How can a small protein cover a greasy stretch of helix while also satisfying the charged side chains around it? That is the problem posed by this site on FlgB, a rod protein of the bacterial flagellar basal body, where leucines and alanines lie among acidic and basic residues.

Target sequence: MDVNDKTLKALASSLNFRQMRQEIITSNIANAETPGYKSKRVDFEAALARALDVDDQQQLNTEDSRHFDVGNGGFDNLQPEIYEDPNGVVSDDGNTVDRDAELARMAENKILYDATVQLINKKLGLMKYAVGSSN

Starting binder, a minibinder with two helices: MDKLERAKERLKEQQELVKEQGSLEERFRKKLDYKIKRMEQYDKYKDKDEKQEIIEELAILRRSMRIFDKIMELIDEEEEEIIRSQ

Computed backbone of the complex, before any changes:
């Protein structure tokens, strides 16, 4: 097993990005009553899907002429996009945070984080088994 | 053989972990399917901006499911390759 393994890189990236998403959601909730605060989102799924070669939609819908080559693994330049929520309803004080929606997103991201941890444990278990078998 | 008995026990422990992980993944998939079904019923919804937000969330969740499925597929192929090399 190789530490540069495509599967391990995908799992580590997913875990890191979901941690980042959890932090952004927590910040949105902490600022739900801060005047003028705009809720933030992070998008990493499109880039990760491209790196795993599971989504051909990106080549048809890309707004950006930047070239991503999914044939070489694609993980070296994998960057999440952090942006202001374009669909946020602006309250009287300019704040766009919907606390209930943020709590729901937090719960959903936690489930996906936990599922990613379980897959990491499975992958690590297979790596340990393979090394132990060769001894 | 002491080495053989340790290998059998370790494999049994890994099989229990995979079984438990599959149950988590099944629960996760059921929650995604439920949310997708609810979002598709939003034709009754009057607020365009809220409907658009849900459509974008659905697209992200569907992409997350495909990523997860691909990773599971890769891990399963590696497991089969390891078993065949014995």

However plausible they seem, all structures and binding effects here are computed predictions, not measurements. Each variant is made from the best design so far, and its changes are kept only if predicted binding improves.

## Variant 1

Q: How is I82V expected to affect binding, relative to the starting design?

A: Binding is likely comparable, so Ile82 stays. On the binder's second helix, it touches target Met1, Leu126, Tyr129 and Ala130. The smaller valine keeps only Leu126 and Tyr129, suggesting that the other contacts contribute little.

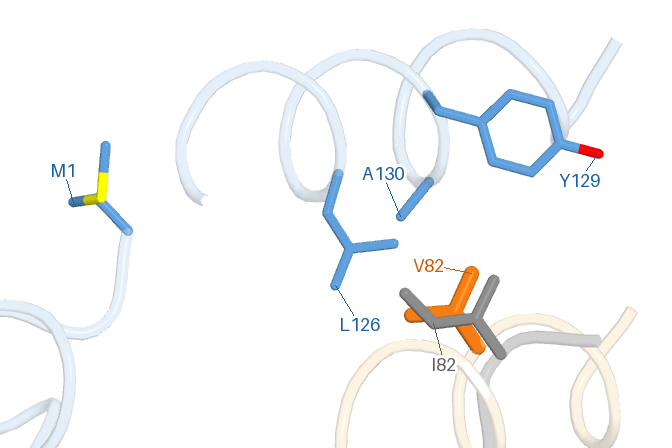
I82V beside target Met1, Leu126, Tyr129 and Ala130, with the old side chain gray, the new one orange and target residues blue. Throughout, dashed lines are the polar contacts of just the one model drawn; the description keeps to bonds found in a majority of the models.

## Variant 2

Q: If you tried R63Q/R66Q/E78A, what would you anticipate?

A: A decline in predicted binding. These second-helix changes remove the charges that pair both arginines with target Asp55, and Glu78 with target Lys123. Losing those salt bridges may be the cause, but the variant cannot be placed reliably, so its contacts are unknown.

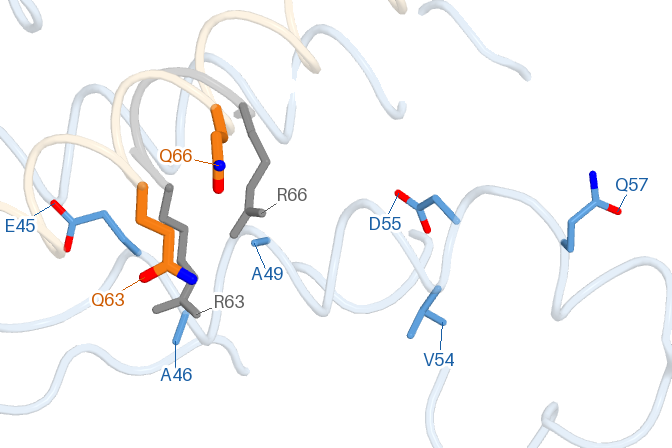
R63Q/R66Q near target Glu45, Ala49, Val54 and Asp55.

## Variant 3

Q: True or false: I75V would outperform the best design so far in predicted binding.

A: False, the two would tie. Ile75, on the second helix, rests against target Thr7, Leu119 and Lys122, while valine reaches only Lys122. A new hydrogen bond from binder Glu78 to target Thr7 may compensate.

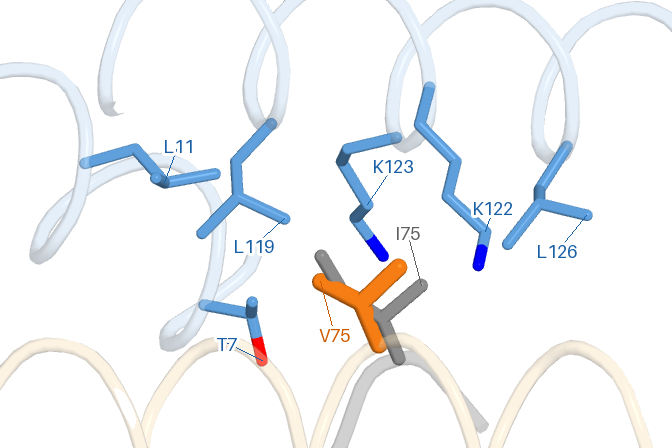
I75V among target Thr7, Leu119 and Lys122.

## Variant 4

Q: What is the expected binding outcome of K31F?

A: Likely improved, and the change is kept. Lys31, on the first helix, touches only target Ile111, whereas phenylalanine spans Glu108, Ile111 and Leu112. A broad, uncharged ring probably covers this largely hydrophobic patch better than a flexible lysine.

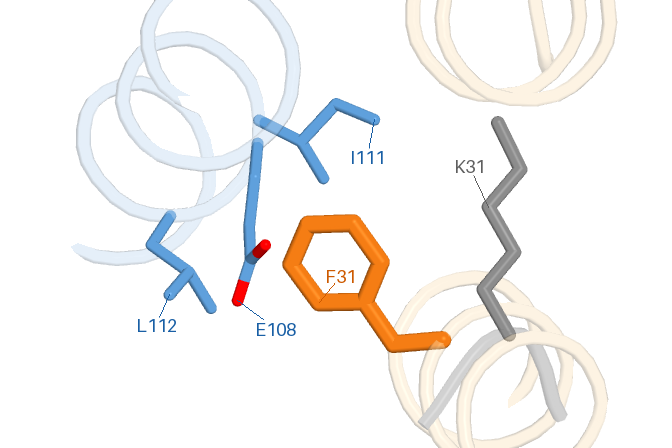
K31F beside target Glu108, Ile111 and Leu112.

## Variant 5

Q: What would you anticipate from R27K?

A: A predicted improvement, which carries forward. The first-helix arginine only grazes target Ile111, Asp114 and Gln118. Lysine keeps the charge and settles against Ile111, perhaps because its slimmer tip fits more easily. Binder Arg66 also switches its salt bridge from target Asp56 to Asp55.

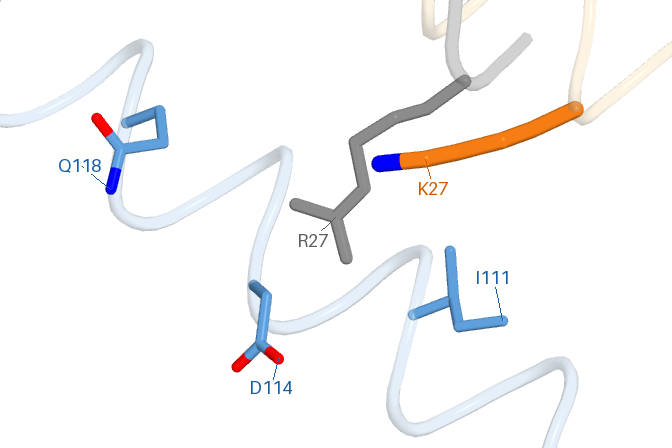
R27K near target Ile111, Asp114 and Gln118.

## Variant 6

Q: True or false: E13M/E56K would beat the best design so far.

A: True, it is predicted to bind better, and both changes stay. First-helix position 13 has no stable target contact before or after. On the second helix, Glu56 skims target Pro86 and Asn87, while lysine lies against Tyr83. A positive charge may suit this acid-rich region, though neither change is tested alone.

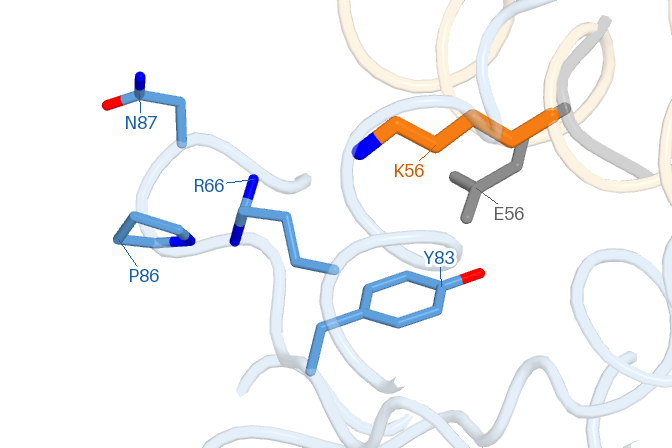
E56K near target Tyr83, Pro86 and Asn87.

## Variant 7

Q: How is binding expected to respond to S23D/L24I/K35R?

A: It is likely impaired. Along the first helix, position 23 still makes no lasting contact, and position 24 trades target Ala115 for Leu119. Arg35 keeps the salt bridge to target Glu108 but approaches the like-charged Arg105. The binder also shifts, so repulsion is only one possible cause.

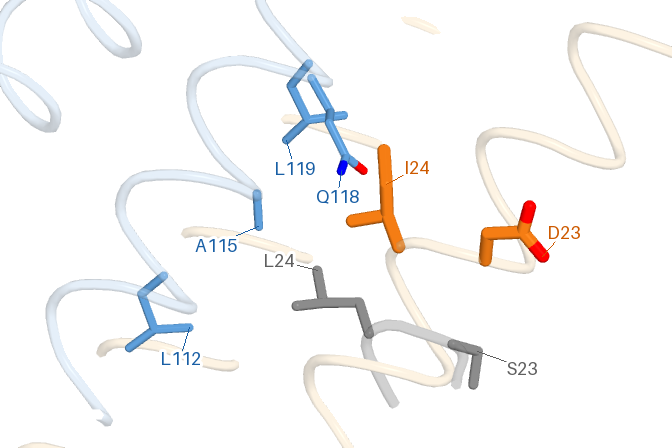
S23D/L24I with target Leu112, Ala115, Gln118 and Leu119.

## Variant 8

Q: If you tried E50N, what would happen to binding?

A: It is predicted to decline. This second-helix position exchanges a faint contact with target Val89 for one with Asn87, which explains little. The binder shifts, however, and the cost may lie elsewhere: Lys27 leaves target Ile111, and Phe68 leaves target Leu112 and Ala115.

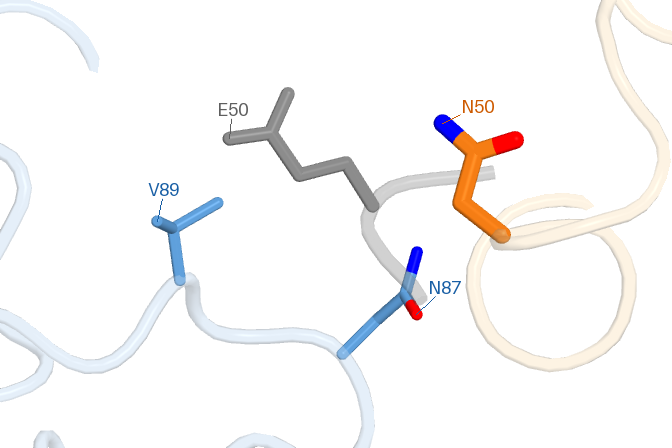
E50N near target Asn87 and Val89.

## Variant 9

Q: True or false: L17F would improve on the best design so far.

A: False, a tie is predicted. Leu17, on the first helix, has only glancing contact with target Ala104 and Ile111. Phenylalanine leans on target Lys122, which apparently adds too little.

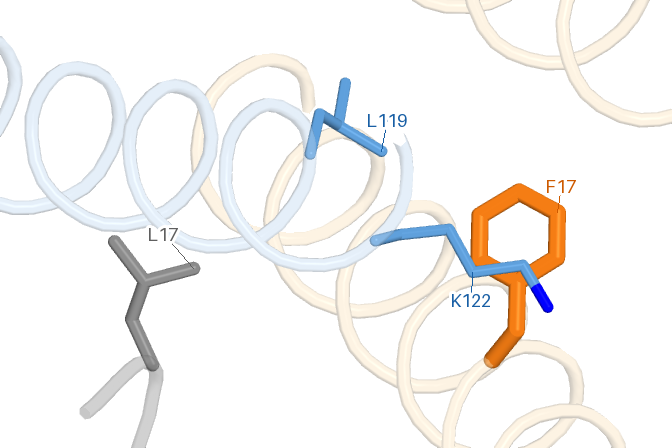
L17F beside target Leu119 and Lys122, with the old binder overlaid on the new pose.

## Variant 10

Q: What binding outcome is expected for L17F/Q21M/E50K?

A: Likely improved, and all three are kept. Phe17 now meets both Leu119 and Lys122 of the target. One helical turn away, Met21 also reaches Leu119, where glutamine had no lasting contact. Position 50 stays peripheral, brushing target Val90 instead of Val89. Joint burial of Leu119 is a plausible explanation, but the individual contributions cannot be separated.

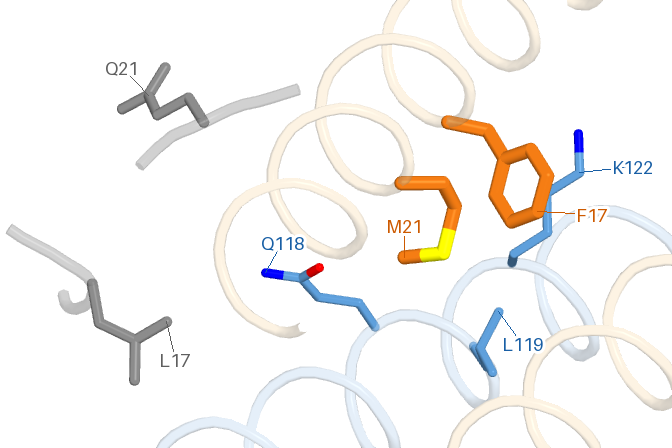
L17F/Q21M near target Gln118, Leu119 and Lys122, with the old binder overlaid on the new pose.

## Variant 11

Q: What would you anticipate from E16K/R29K/K44E?

A: Essentially no change in predicted binding. None of these first-helix positions holds a target contact before or after, which probably explains why even charge reversals are tolerated.

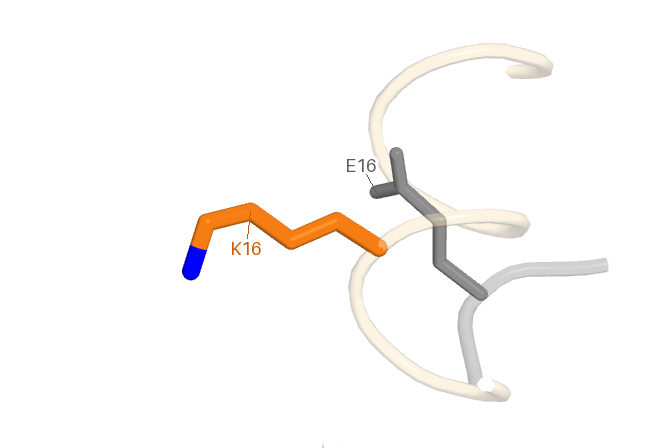
E16K, with no target residue close enough to draw.

## Variant 12

Q: True or false: R63Q alone would outperform the best design so far.

A: False, they are expected to bind about equally. Glutamine gives up the salt bridge to target Asp55, but still lies along Glu45, Ala46 and Ala49 and hydrogen-bonds to the Ala46 backbone. That exchange seems roughly even.

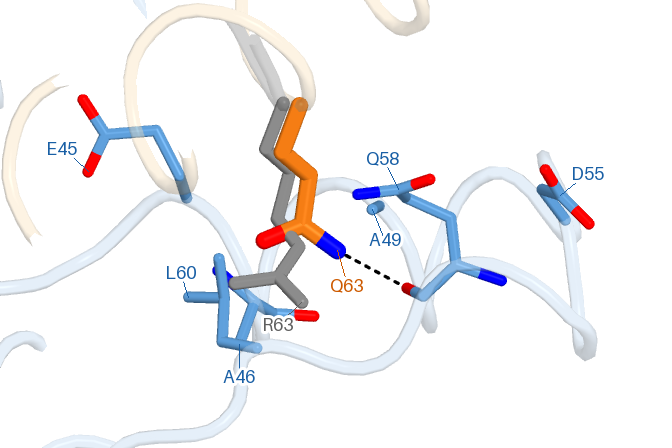
R63Q beside target Glu45, Ala46, Ala49 and Asp55.

## Variant 13

Q: How is K35R/I60L expected to affect binding?

A: Binding is likely impaired. Arg35 still pairs with target Glu108. On the second helix, Leu60 keeps target Glu45 but loses Asp43, and binder Arg63 loses its bridge to target Asp55. K35R has now appeared in two declines, but never alone, so either change could be responsible.

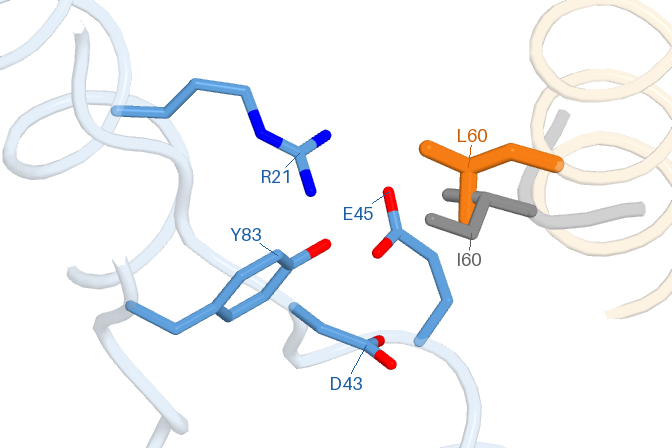
I60L among target Arg21, Asp43, Glu45 and Tyr83.

## Variant 14

Q: Suppose you tried I67M. What would you anticipate?

A: A predicted decline. Ile67, on the second helix, sits against target Glu45, Leu48 and Ala49, and methionine adds Leu52. Yet binder Ser64 loses its hydrogen bond to target Glu45, and Phe31 loses target Ile111. The longer chain may gain its contact at the expense of the surrounding fit.

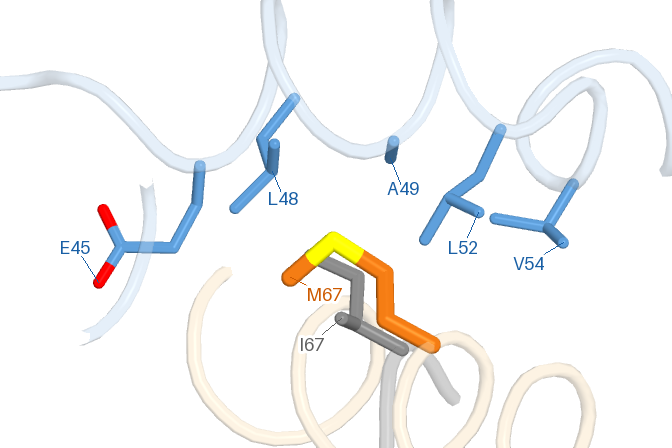
I67M beside target Glu45, Leu48, Ala49 and Leu52.

## Variant 15

Q: True or false: R6L/F31Y/I60Q would beat the best design so far.

A: False, it is predicted to underperform. Early in the first helix, Leu6 keeps target Gly132 and adds Tyr129 and Ser133. Gln60 hydrogen-bonds to target Glu45 but loses Asp43. Tyr31 hydrogen-bonds to target Glu108 and touches Ala104, abandoning Ile111 and Leu112. Lost hydrophobic cover may outweigh the new polar contacts, though no change is isolated.

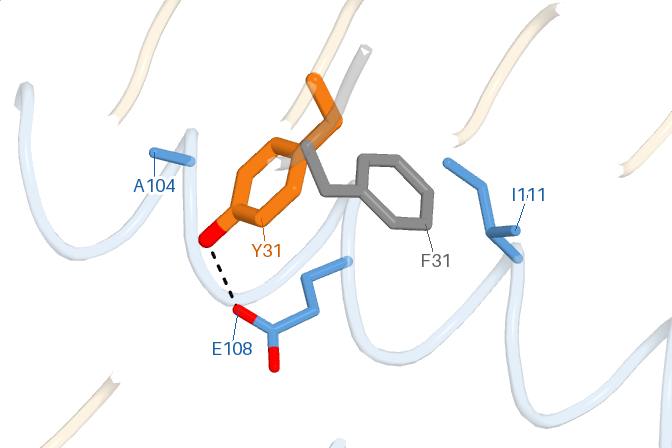
F31Y near target Ala104, Glu108 and Ile111, with the old binder overlaid on the new pose.

## Variant 16

Q: What is the expected binding outcome of I60N?

A: Likely comparable. Asparagine stays against target Glu45 and replaces isoleucine's packing against Asp43 with a hydrogen bond, while binder Ser64 loses its bond to Glu45. A small amide seems acceptable beside these acids.

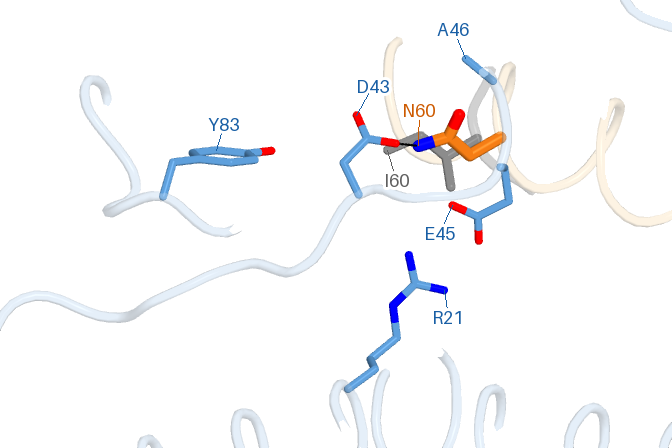
I60N near target Arg21, Asp43 and Glu45.

## Variant 17

Q: What would you anticipate from F68M/E79M/Q86S?

A: Weaker predicted binding. Phe68, on the second helix, covers target Leu112, Ala115 and Leu119, whereas methionine meets only Thr116. Met79 keeps target Leu126 but cannot form glutamate's salt bridge with Lys122. At the binder's tail, Ser86 loses the hydrogen bond to target Ser133. Any of these losses could contribute.

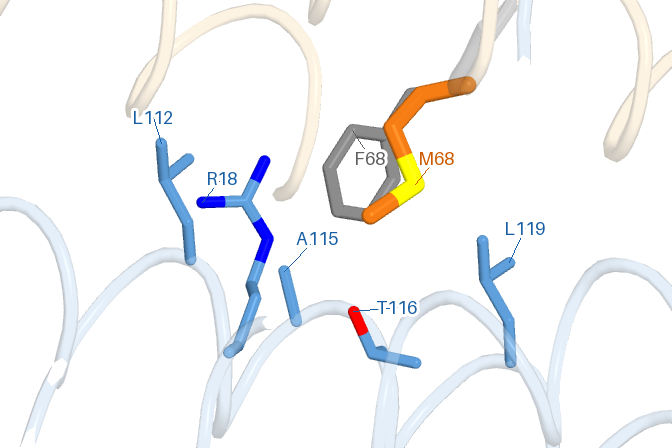
F68M among target Leu112, Ala115, Thr116 and Leu119.

## Variant 18

Q: True or false: I60K/R63L/S64I would outperform the best design so far.

A: False, it is expected to bind less well. Lys60 pairs with target Asp43 and Glu45 but approaches the positive Arg21. Leu63 gives up target Asp55 and Ala46. Ile64 touches target Glu45 and Leu112, but lacks serine's hydrogen bonds to Arg18 and Glu45. Replacing polar partners with hydrocarbon may cost more than the new salt bridges return.

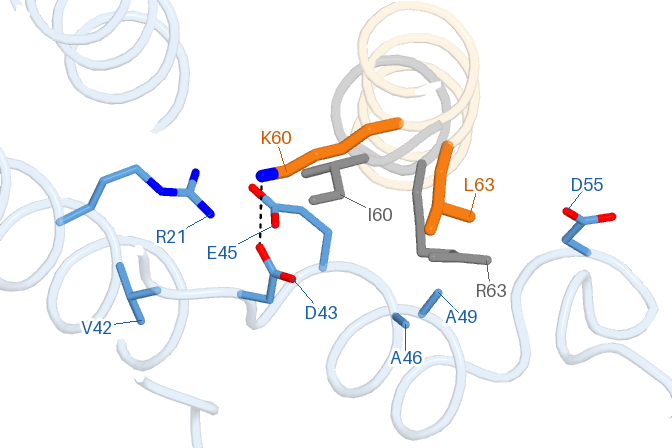
I60K/R63L near target Arg21, Asp43, Glu45 and Asp55.

## Variant 19

Q: How is binding expected to respond to R6Y/I82F/Q86N?

A: It is likely impaired. Position 6 trades target Gly132 for Tyr129. Phe82 meets the same target residues as isoleucine, and the shorter Asn86 no longer hydrogen-bonds to target Ser133. Extra bulk or the lost bond may matter, but the contacts do not settle which.

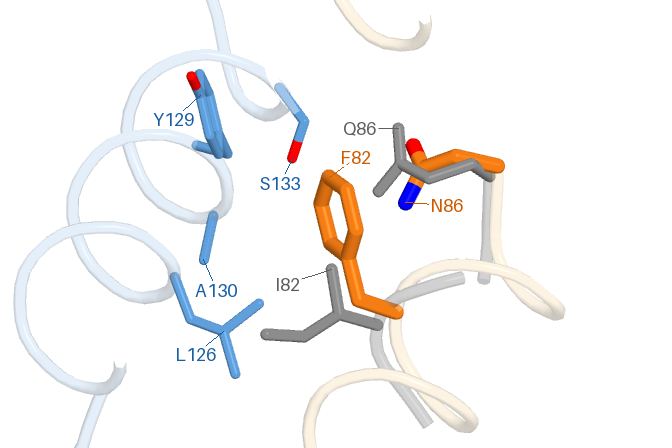
I82F/Q86N beside target Leu126, Tyr129, Ala130 and Ser133.

## The resulting design

The overall best carries E13M/L17F/Q21M/R27K/K31F/E50K/E56K. It is predicted to bind far better than the starting design, and its interface is modelled with confidence.

Final sequence: MDKLERAKERLKMQQEFVKEMGSLEEKFRKFLDYKIKRMEQYDKYKDKDKKQEIIKELAILRRSMRIFDKIMELIDEEEEEIIRSQ

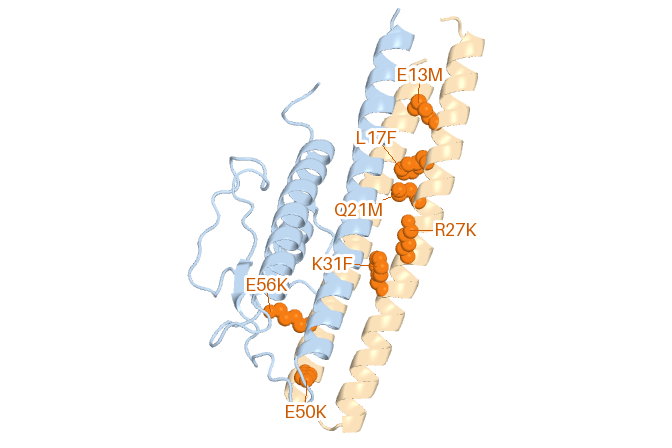
The final complex, with the target pale blue, the binder pale orange and side chains that differ from the start as orange spheres.

The predictions favor hydrophobic cover along the target helix that carries Ile111, Leu112 and Leu119. Binder Phe31 and Lys27 serve one end, while Phe17, Met21, Phe68 and Ile71 gather around target Leu119. Valine is tolerated at binder positions 75 and 82, but position 67 prefers isoleucine to methionine.

Around that core, the favored design matches polar partners: binder Lys35 with target Glu108, Glu53 and Glu57 with target Arg41 and Arg105, Ser64 with target Arg18 and Glu45, Arg66 with target Asp55, and Glu78 and Glu79 with target Lys123 and Lys122. Binder Lys56 rests on target Tyr83, and either Asn60 or Gln63 is acceptable in the binder.

The predictions disfavor stripping several salt bridges at once, as well as variants that pull binder position 31 or 68 off its hydrophobic patch. Even a peripheral change can shift the whole binder, so weigh each new contact against what is lost elsewhere.